The target is a DUF5133 domain-containing protein from Streptomyces, and the sequence used here may be just one domain of it.

Target sequence: MLMAHPAVLTKLIEEYDALSKLDAHNGTPAVRQRLADVAYTLCVSTGTKDVDAALVAARHQLPGARPEDDSLLTA

The site centres on a helical stretch of the target that includes Asp37, Tyr40, Thr41 and Val44. It continues into the loop of Gly47, Thr48 and Lys49, with the N-terminal Met1 and Leu2 at its edge. The binder is a 91-residue helical minibinder.

Starting design: SKKKEKELEEVREILEELKKIADRIDKFSKKEKKKVVKDLFKIRKILKKYIKPSHAELLKEHIEIFAKNPTSERLKAMLNKFLSIAEELLQ

The predicted pose of the binder on its target:
């Protein structure tokens, strides 16, 4: 199973959450563009099709993920 | 196998070339950006032989999304992902 570096995933999740809140309240073209790029990076890094799936997958790859999930994954 | 190792070395060579230009891609012409997309599909074609079909399909979809909006940040995300896959396959 290919895993993104935990520090990279943590930073991306934090950035996505902050940008989502900013966009929801008073978004700008720059905020929307950055949010889209962060969402893309999350999807690519986690091997998923959309950001909601990416966030779920990232939680499974970070410290505290259930061990049996790793044993069932194949490349 | 020696064939797998040779193909993965070709992948690494393409990745190294793309890494050199990744910071400048926002300034590339449409033709130059299409060349980058072509190189990404060449990498995927090689990796497809060694990974699950579902993973190869996701990589294809990610490249197609990149092609619609080819930014430096998105290219770097793809390069990091391809490198990670290639390194795991060499283990």
């Amino acid at each position: 199973m290919l895993m993104a570096h935990p520090a990279v995933l943590t930073k991306l999740i934090e950035e996505y959450d902050a940008l989502s809140k900013l966009d929801a309240h008073n978004g700008t073209p720059a905020v929307r563009q950055r949010l889209a790029d962060v969402a893309y990076t999350l999807c690519v890094s986690t091997g998923t099709k959309d950001v909601d799936a990416a966030l779920v997958a990232a939680r499974h790859q970070l410290p505290g993920a259930r061990p049996e999930d790793d044993s069932l994954l194949t490349a | 196998s020696k064939k797998k190792e040779k193909e993965l070395e070709e992948v690494r060579e393409i990745l190294e070339e793309l890494k050199k230009i990744a910071d400048r891609i926002d300034k590339f012409s449409k033709k130059e950006k299409k060349k980058v997309v072509k190189d990404l599909f060449k990498i995927r074609k090689i990796l497809k032989k060694y990974i699950k079909p579902s993973h190869a399909e996701l990589l294809k979809e990610h490249i197609e999304i990149f092609a619609k909006n080819p930014t430096s940040e998105r290219l770097k995300a793809m390069l990091n992902k391809f490198l990670s896959i290639a390194e795991e396959l060499l283990q």

Every structure and outcome here is computed, with binding judged from modelled interfaces rather than measured. All mutations are in the binder, and each variant is built on and compared with the best design so far.

The variant with alanine in place of both His62 and Ile85 shows far poorer predicted binding. His62, on helix 3, packs against target Val44 and hydrogen-bonds to the backbone of target Thr48. Alanine does neither, though it touches target Tyr40 and keeps the main-chain hydrogen bond to it. On helix 4, Ala85 loses isoleucine's contact with target Leu2, while binder Met78 and Glu88 also give up contacts. Either truncation could be responsible, and the starting design stays.

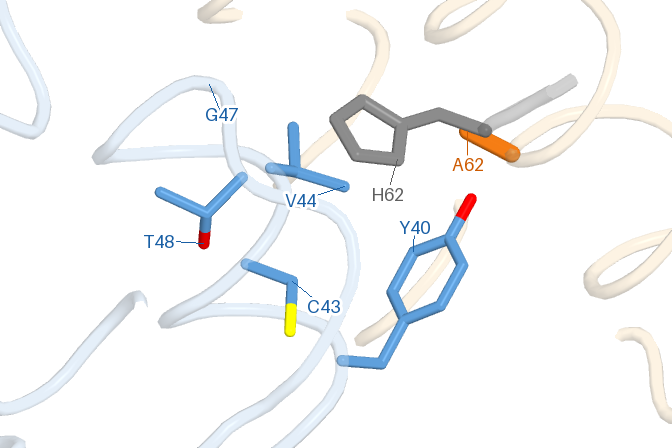
Alanine in place of His62 near target Tyr40, Val44 and Thr48, with the old side chain gray, the new one orange and target residues blue. In every panel, a dashed line is a polar contact in that particular model; only those that persist from model to model count as bonds in the text.

With alanine in place of Glu16 and glutamate in place of His55, the variant is predicted to be a better binder than the starting design. Position 16, on helix 1, has no lasting target contact in either form. Position 55, on helix 3, merely trades a glancing touch of target Thr74 for one of target Met1. These contacts do not explain the gain. Both mutations are carried forward.

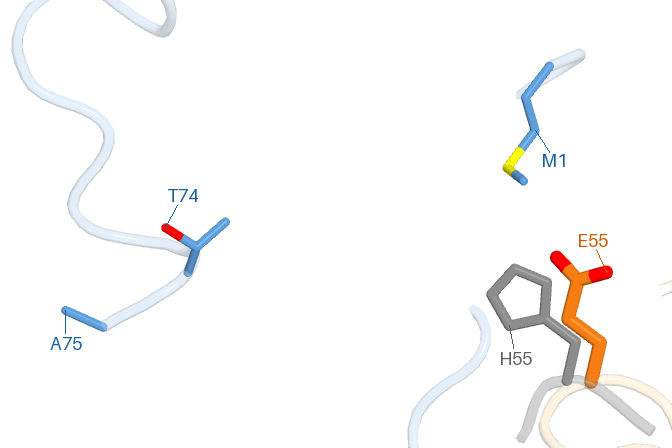
Glutamate in place of His55, with target Met1, Thr74 and Ala75.

Asparagine in place of Glu9, together with arginine in place of His62, is predicted to make a far looser binder. No reliable pose emerges, so the new contacts are unknown. Glu9 has no steady contact to lose, which puts suspicion on position 62, where a long, charged arginine may not fit the space histidine fills. The pair is dropped.

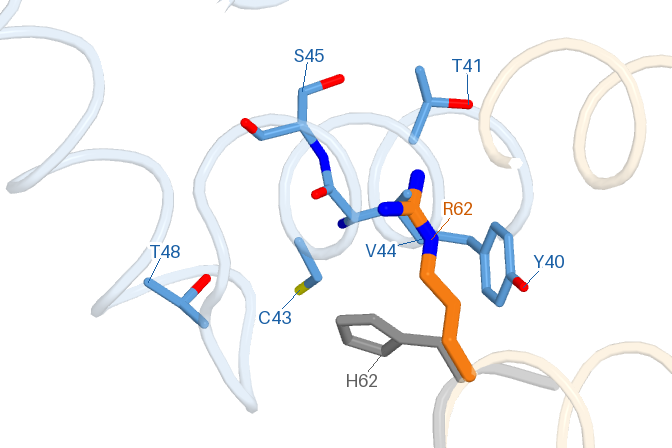
Arginine in place of His62, laid onto the earlier design's pose beside target Tyr40, Val44 and Thr48.

The variant with methionine in place of His62 and leucine in place of Met78 is expected to bind less avidly than the best design so far. Met62 packs against target Tyr40 and Val44 but cannot supply histidine's hydrogen bond to the target Thr48 backbone. Leu78, on helix 4, keeps target Tyr40 but no longer reaches Val44. Either loss may matter, and neither mutation is kept.

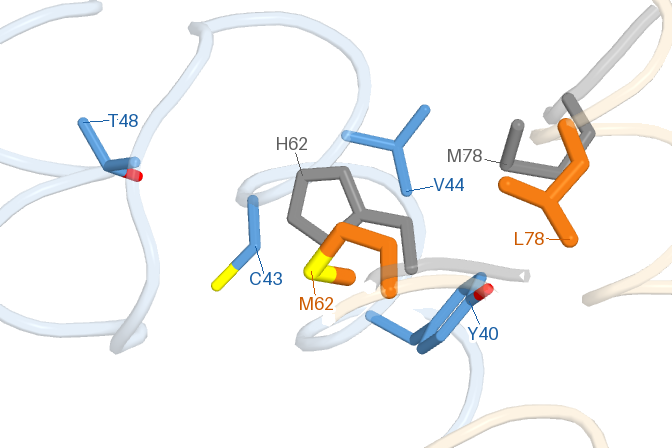
Methionine in place of His62 and leucine in place of Met78, with target Tyr40, Val44 and Thr48.

Leucine in place of Glu55 and arginine in place of Glu88 together weaken the predicted association. Leu55 picks up target Leu72, and Arg88, on helix 4, rests on target Leu2 as glutamate does. However, the pose shifts and binder Thr71 loses its packing against target Asp37. The new peripheral contact may come at the expense of the main site, and the variant is set aside.

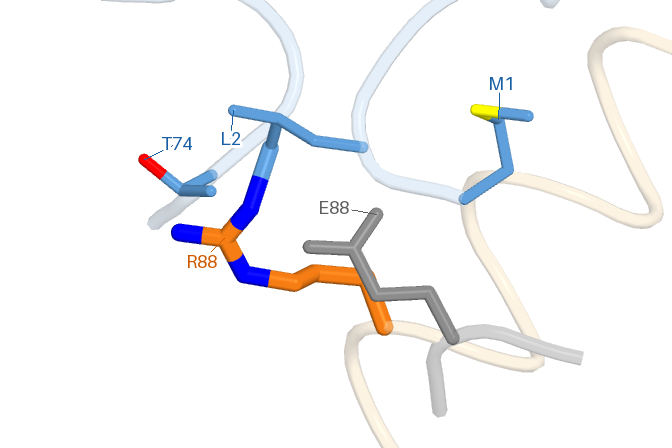
Arginine in place of Glu88, with target Met1, Leu2 and Thr74.

The variant with proline in place of Arg74 and asparagine in place of Glu87 shows much poorer computed binding, and its pose is uncertain. Arg74, on helix 4, forms a salt bridge with target Asp37 and lies against target Tyr40, whereas Glu87 has no steady contact here. Proline removes the charge and may distort the helix, making it the likelier cause. Both mutations are discarded.

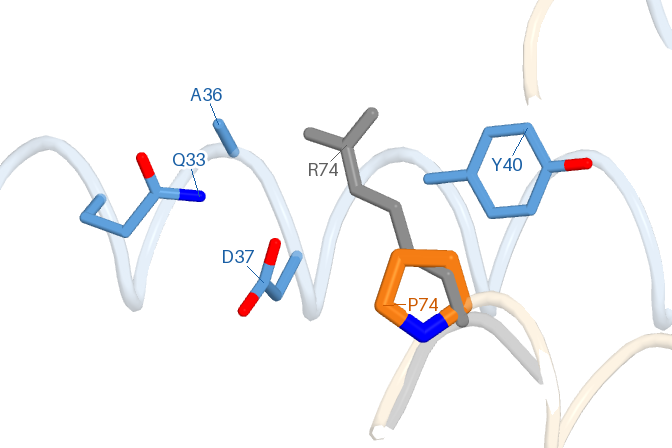
Proline in place of Arg74, with target Gln33, Asp37 and Tyr40.

Between the best design so far and a variant with arginine in place of His62 and tyrosine in place of Glu88, the prediction favors the former by a wide margin. The variant cannot be placed on the target with confidence. Although changing Glu88 could disturb its contact with target Leu2, two similar results sharing Arg62 suggest that arginine suits the histidine's site poorly. Neither mutation goes forward.

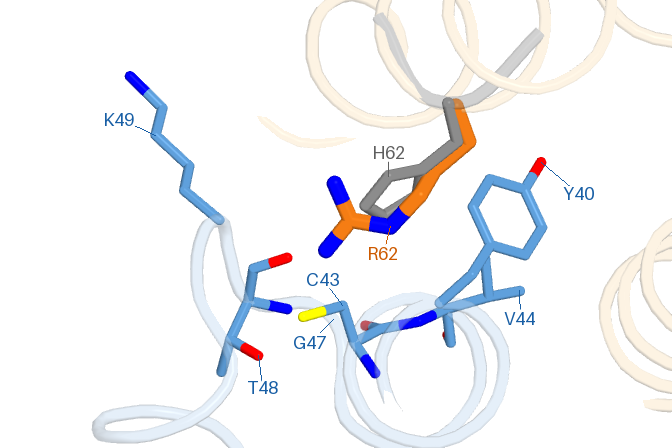
Arginine in place of His62, overlaid on the earlier design's pose near target Tyr40, Val44, Thr48 and Lys49.

Leucine in place of Ala77, with alanine in place of Glu88, is expected to loosen binding greatly, and no dependable pose is found. Ala77, on helix 4, nestles against target Tyr40, Thr41 and Val44. Leucine plausibly overfills this space, though the change at Glu88, beside target Leu2, could contribute. Neither is retained.

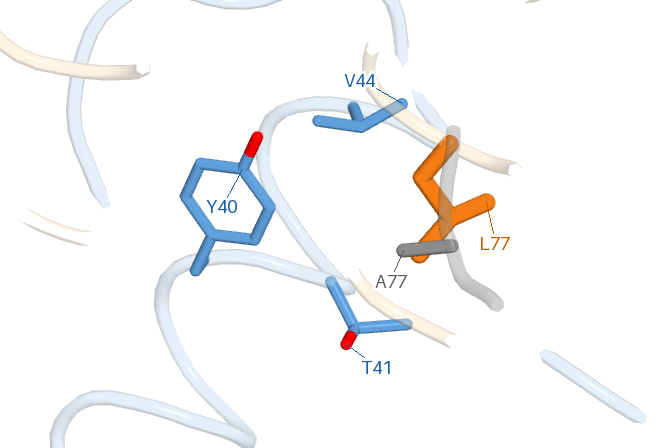
Leucine in place of Ala77, with target Tyr40, Thr41 and Val44.

The variant with threonine in place of Ile65 and serine in place of Glu73 is predicted to bind more avidly than the best design so far. Thr65, on helix 3, preserves the packing on target Tyr40. On helix 4, Glu73 lies against target Asp37, pairing two negative charges, whereas Ser73 hydrogen-bonds to it. Relief of that repulsion is a reasonable explanation, though the mutations are not tested separately. Both are carried forward.

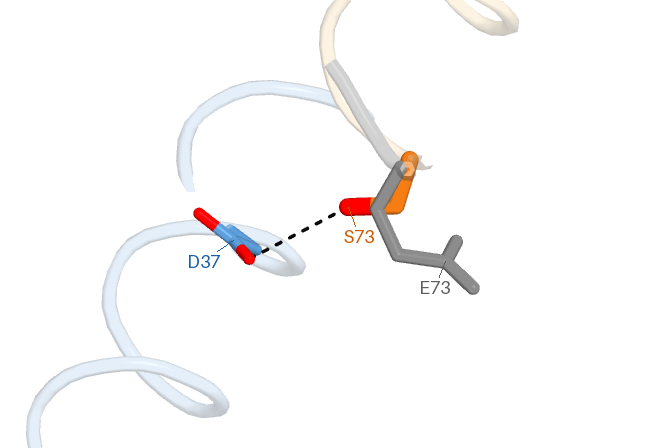
Serine in place of Glu73, with target Asp37.

Serine in place of Ala77 and proline in place of Lys81 sharply weaken the modelled association. The more polar Ser77 keeps only target Thr41, losing Tyr40 and Val44. Pro81 retains lysine's contact with target Val44 and adds Leu2, but a proline within helix 4 breaks backbone hydrogen bonding and may bend the binding surface. The pair is dropped.

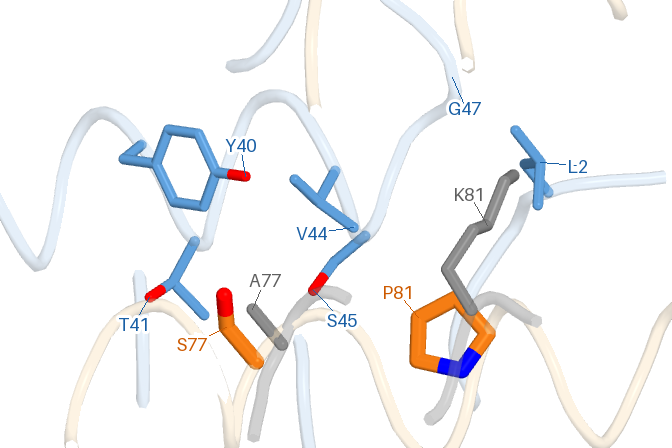
Serine in place of Ala77 and proline in place of Lys81, with target Leu2, Tyr40, Thr41 and Val44.

The variant with valine in place of Glu61 and aspartate in place of Glu87 shows essentially unchanged predicted binding. Glu61, on helix 3, only grazes target Lys49, and Glu87 now rests on target Leu2. Neither replacement makes a steady contact, suggesting that these edge interactions add little. The best design so far stands.

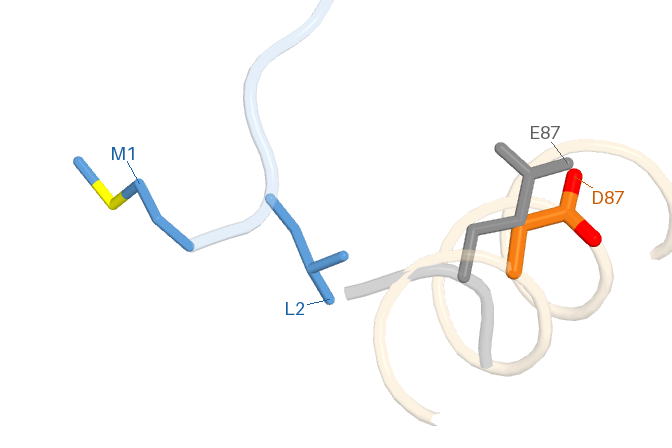
Aspartate in place of Glu87, with target Met1 and Leu2.

Given the best design so far and a variant with methionine in place of Ser73, the better predicted binder is the variant. The hydrogen bond to target Asp37 disappears, but methionine packs across target Arg34, Asp37, Val38 and Thr41. Its flexible, uncharged side chain apparently buries enough surface to outweigh the lost bond, without restoring glutamate's repulsion. Met73 is carried forward.

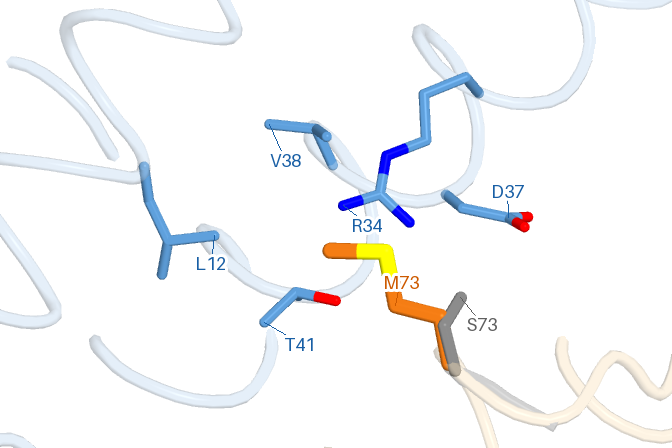
Methionine in place of Ser73, with target Arg34, Asp37, Val38 and Thr41.

Alanine in place of Glu17, along with tryptophan in place of Leu58, is predicted to make a much looser binder. Position 17 has no steady contact either way. Leu58, on helix 3, lies against target Gly47, Thr48 and Lys49. Tryptophan keeps these, adds target Met1 and Val44, and hydrogen-bonds to the Thr48 backbone, so the contacts do not account for the decline. The variant is set aside.

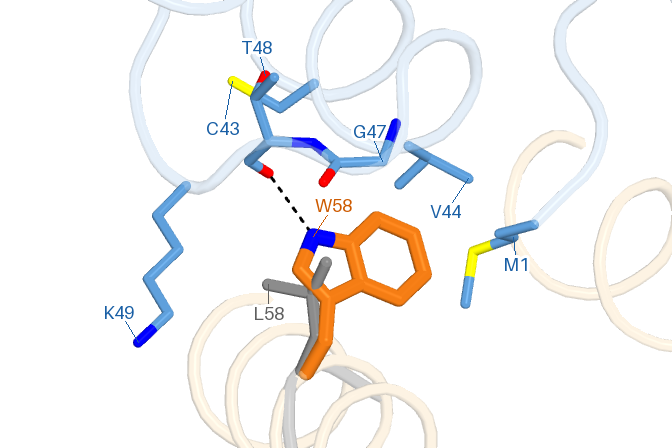
Tryptophan in place of Leu58 near target Met1, Val44, Gly47, Thr48 and Lys49, with the old binder laid onto the new pose.

With tryptophan in place of Leu58 alone, the variant is expected to bind far less avidly than the best design so far. The ring again adds target Val44 and the Thr48 hydrogen bond, and binder His62 gains packing on target Tyr40. Tryptophan is therefore enough to cause the drop despite the extra contacts, perhaps because its bulk strains the fit against the loop. Leu58 stays.

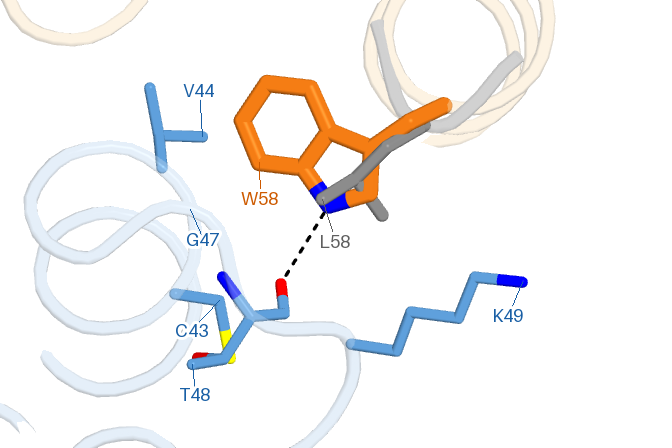
Tryptophan in place of Leu58, with target Val44, Gly47, Thr48 and Lys49.

Aspartate in place of Glu61 does not appreciably alter the predicted association. The shorter acid loses the faint contact with target Lys49, as valine does, again suggesting that little depends on it. Glu61 is retained.

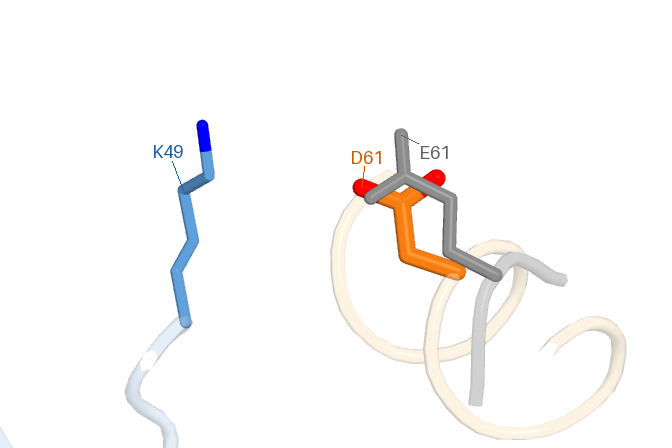
Aspartate in place of Glu61, with target Lys49.

The variant with tyrosine in place of Glu88 shows about the same computed binding. Neither side chain touches the target steadily in this background. Elsewhere, binder Glu61 gains a salt bridge with target Lys49 and binder Met73 loses target Thr41. The mutation is not kept, but its neutrality here strengthens the case against Arg62 in the earlier pairing.

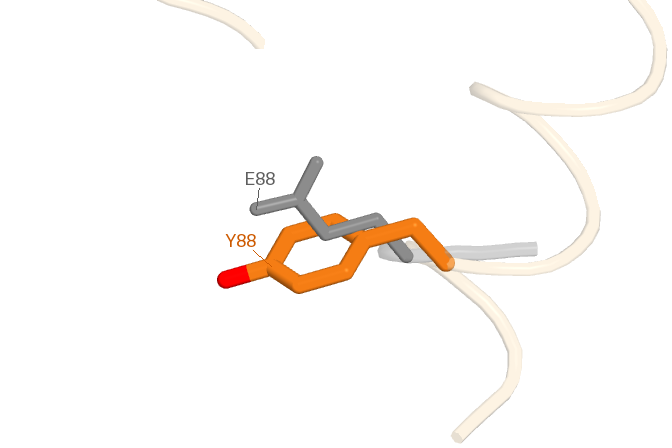
Tyrosine in place of Glu88, with no target residue close enough to be drawn.

The best design overall carries alanine in place of Glu16, glutamate in place of His55, threonine in place of Ile65 and methionine in place of Glu73. It is predicted to bind far better than the starting design, and its interface is modelled with confidence.

Final design: SKKKEKELEEVREILAELKKIADRIDKFSKKEKKKVVKDLFKIRKILKKYIKPSEAELLKEHIETFAKNPTSMRLKAMLNKFLSIAEELLQ

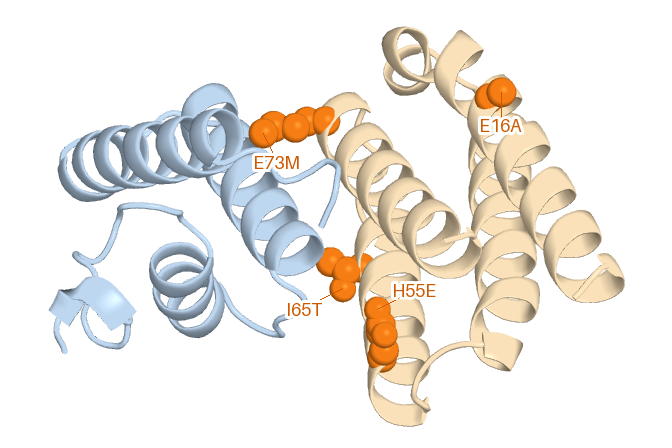
The whole final complex, with the target pale blue, the binder pale orange and side chains that differ from the start as orange spheres.

The predictions favor a binder whose helices 3 and 4 fit closely around target Tyr40 and Val44. They favor histidine at binder position 62, combining packing with a hydrogen bond to the target Thr48 backbone, and the moderate bulk of leucine at 58 against the target loop. Small, nonpolar Ala77 appears suited to the closest approach, with Thr65 and Met78 also covering target Tyr40 and Lys81 lying on Val44. Around target Asp37, they favor a positive partner in Arg74 and uncharged packing from Met73, supported by a hydrogen bond from binder Thr71. Binder positions 61, 87 and 88 look more tolerant.

The clearest thing to avoid is tryptophan at 58. On the evidence of paired mutations, the predictions also disfavor replacing His62, a larger or polar residue at 77, proline at 74 or 81, and an acid at 73 beside target Asp37.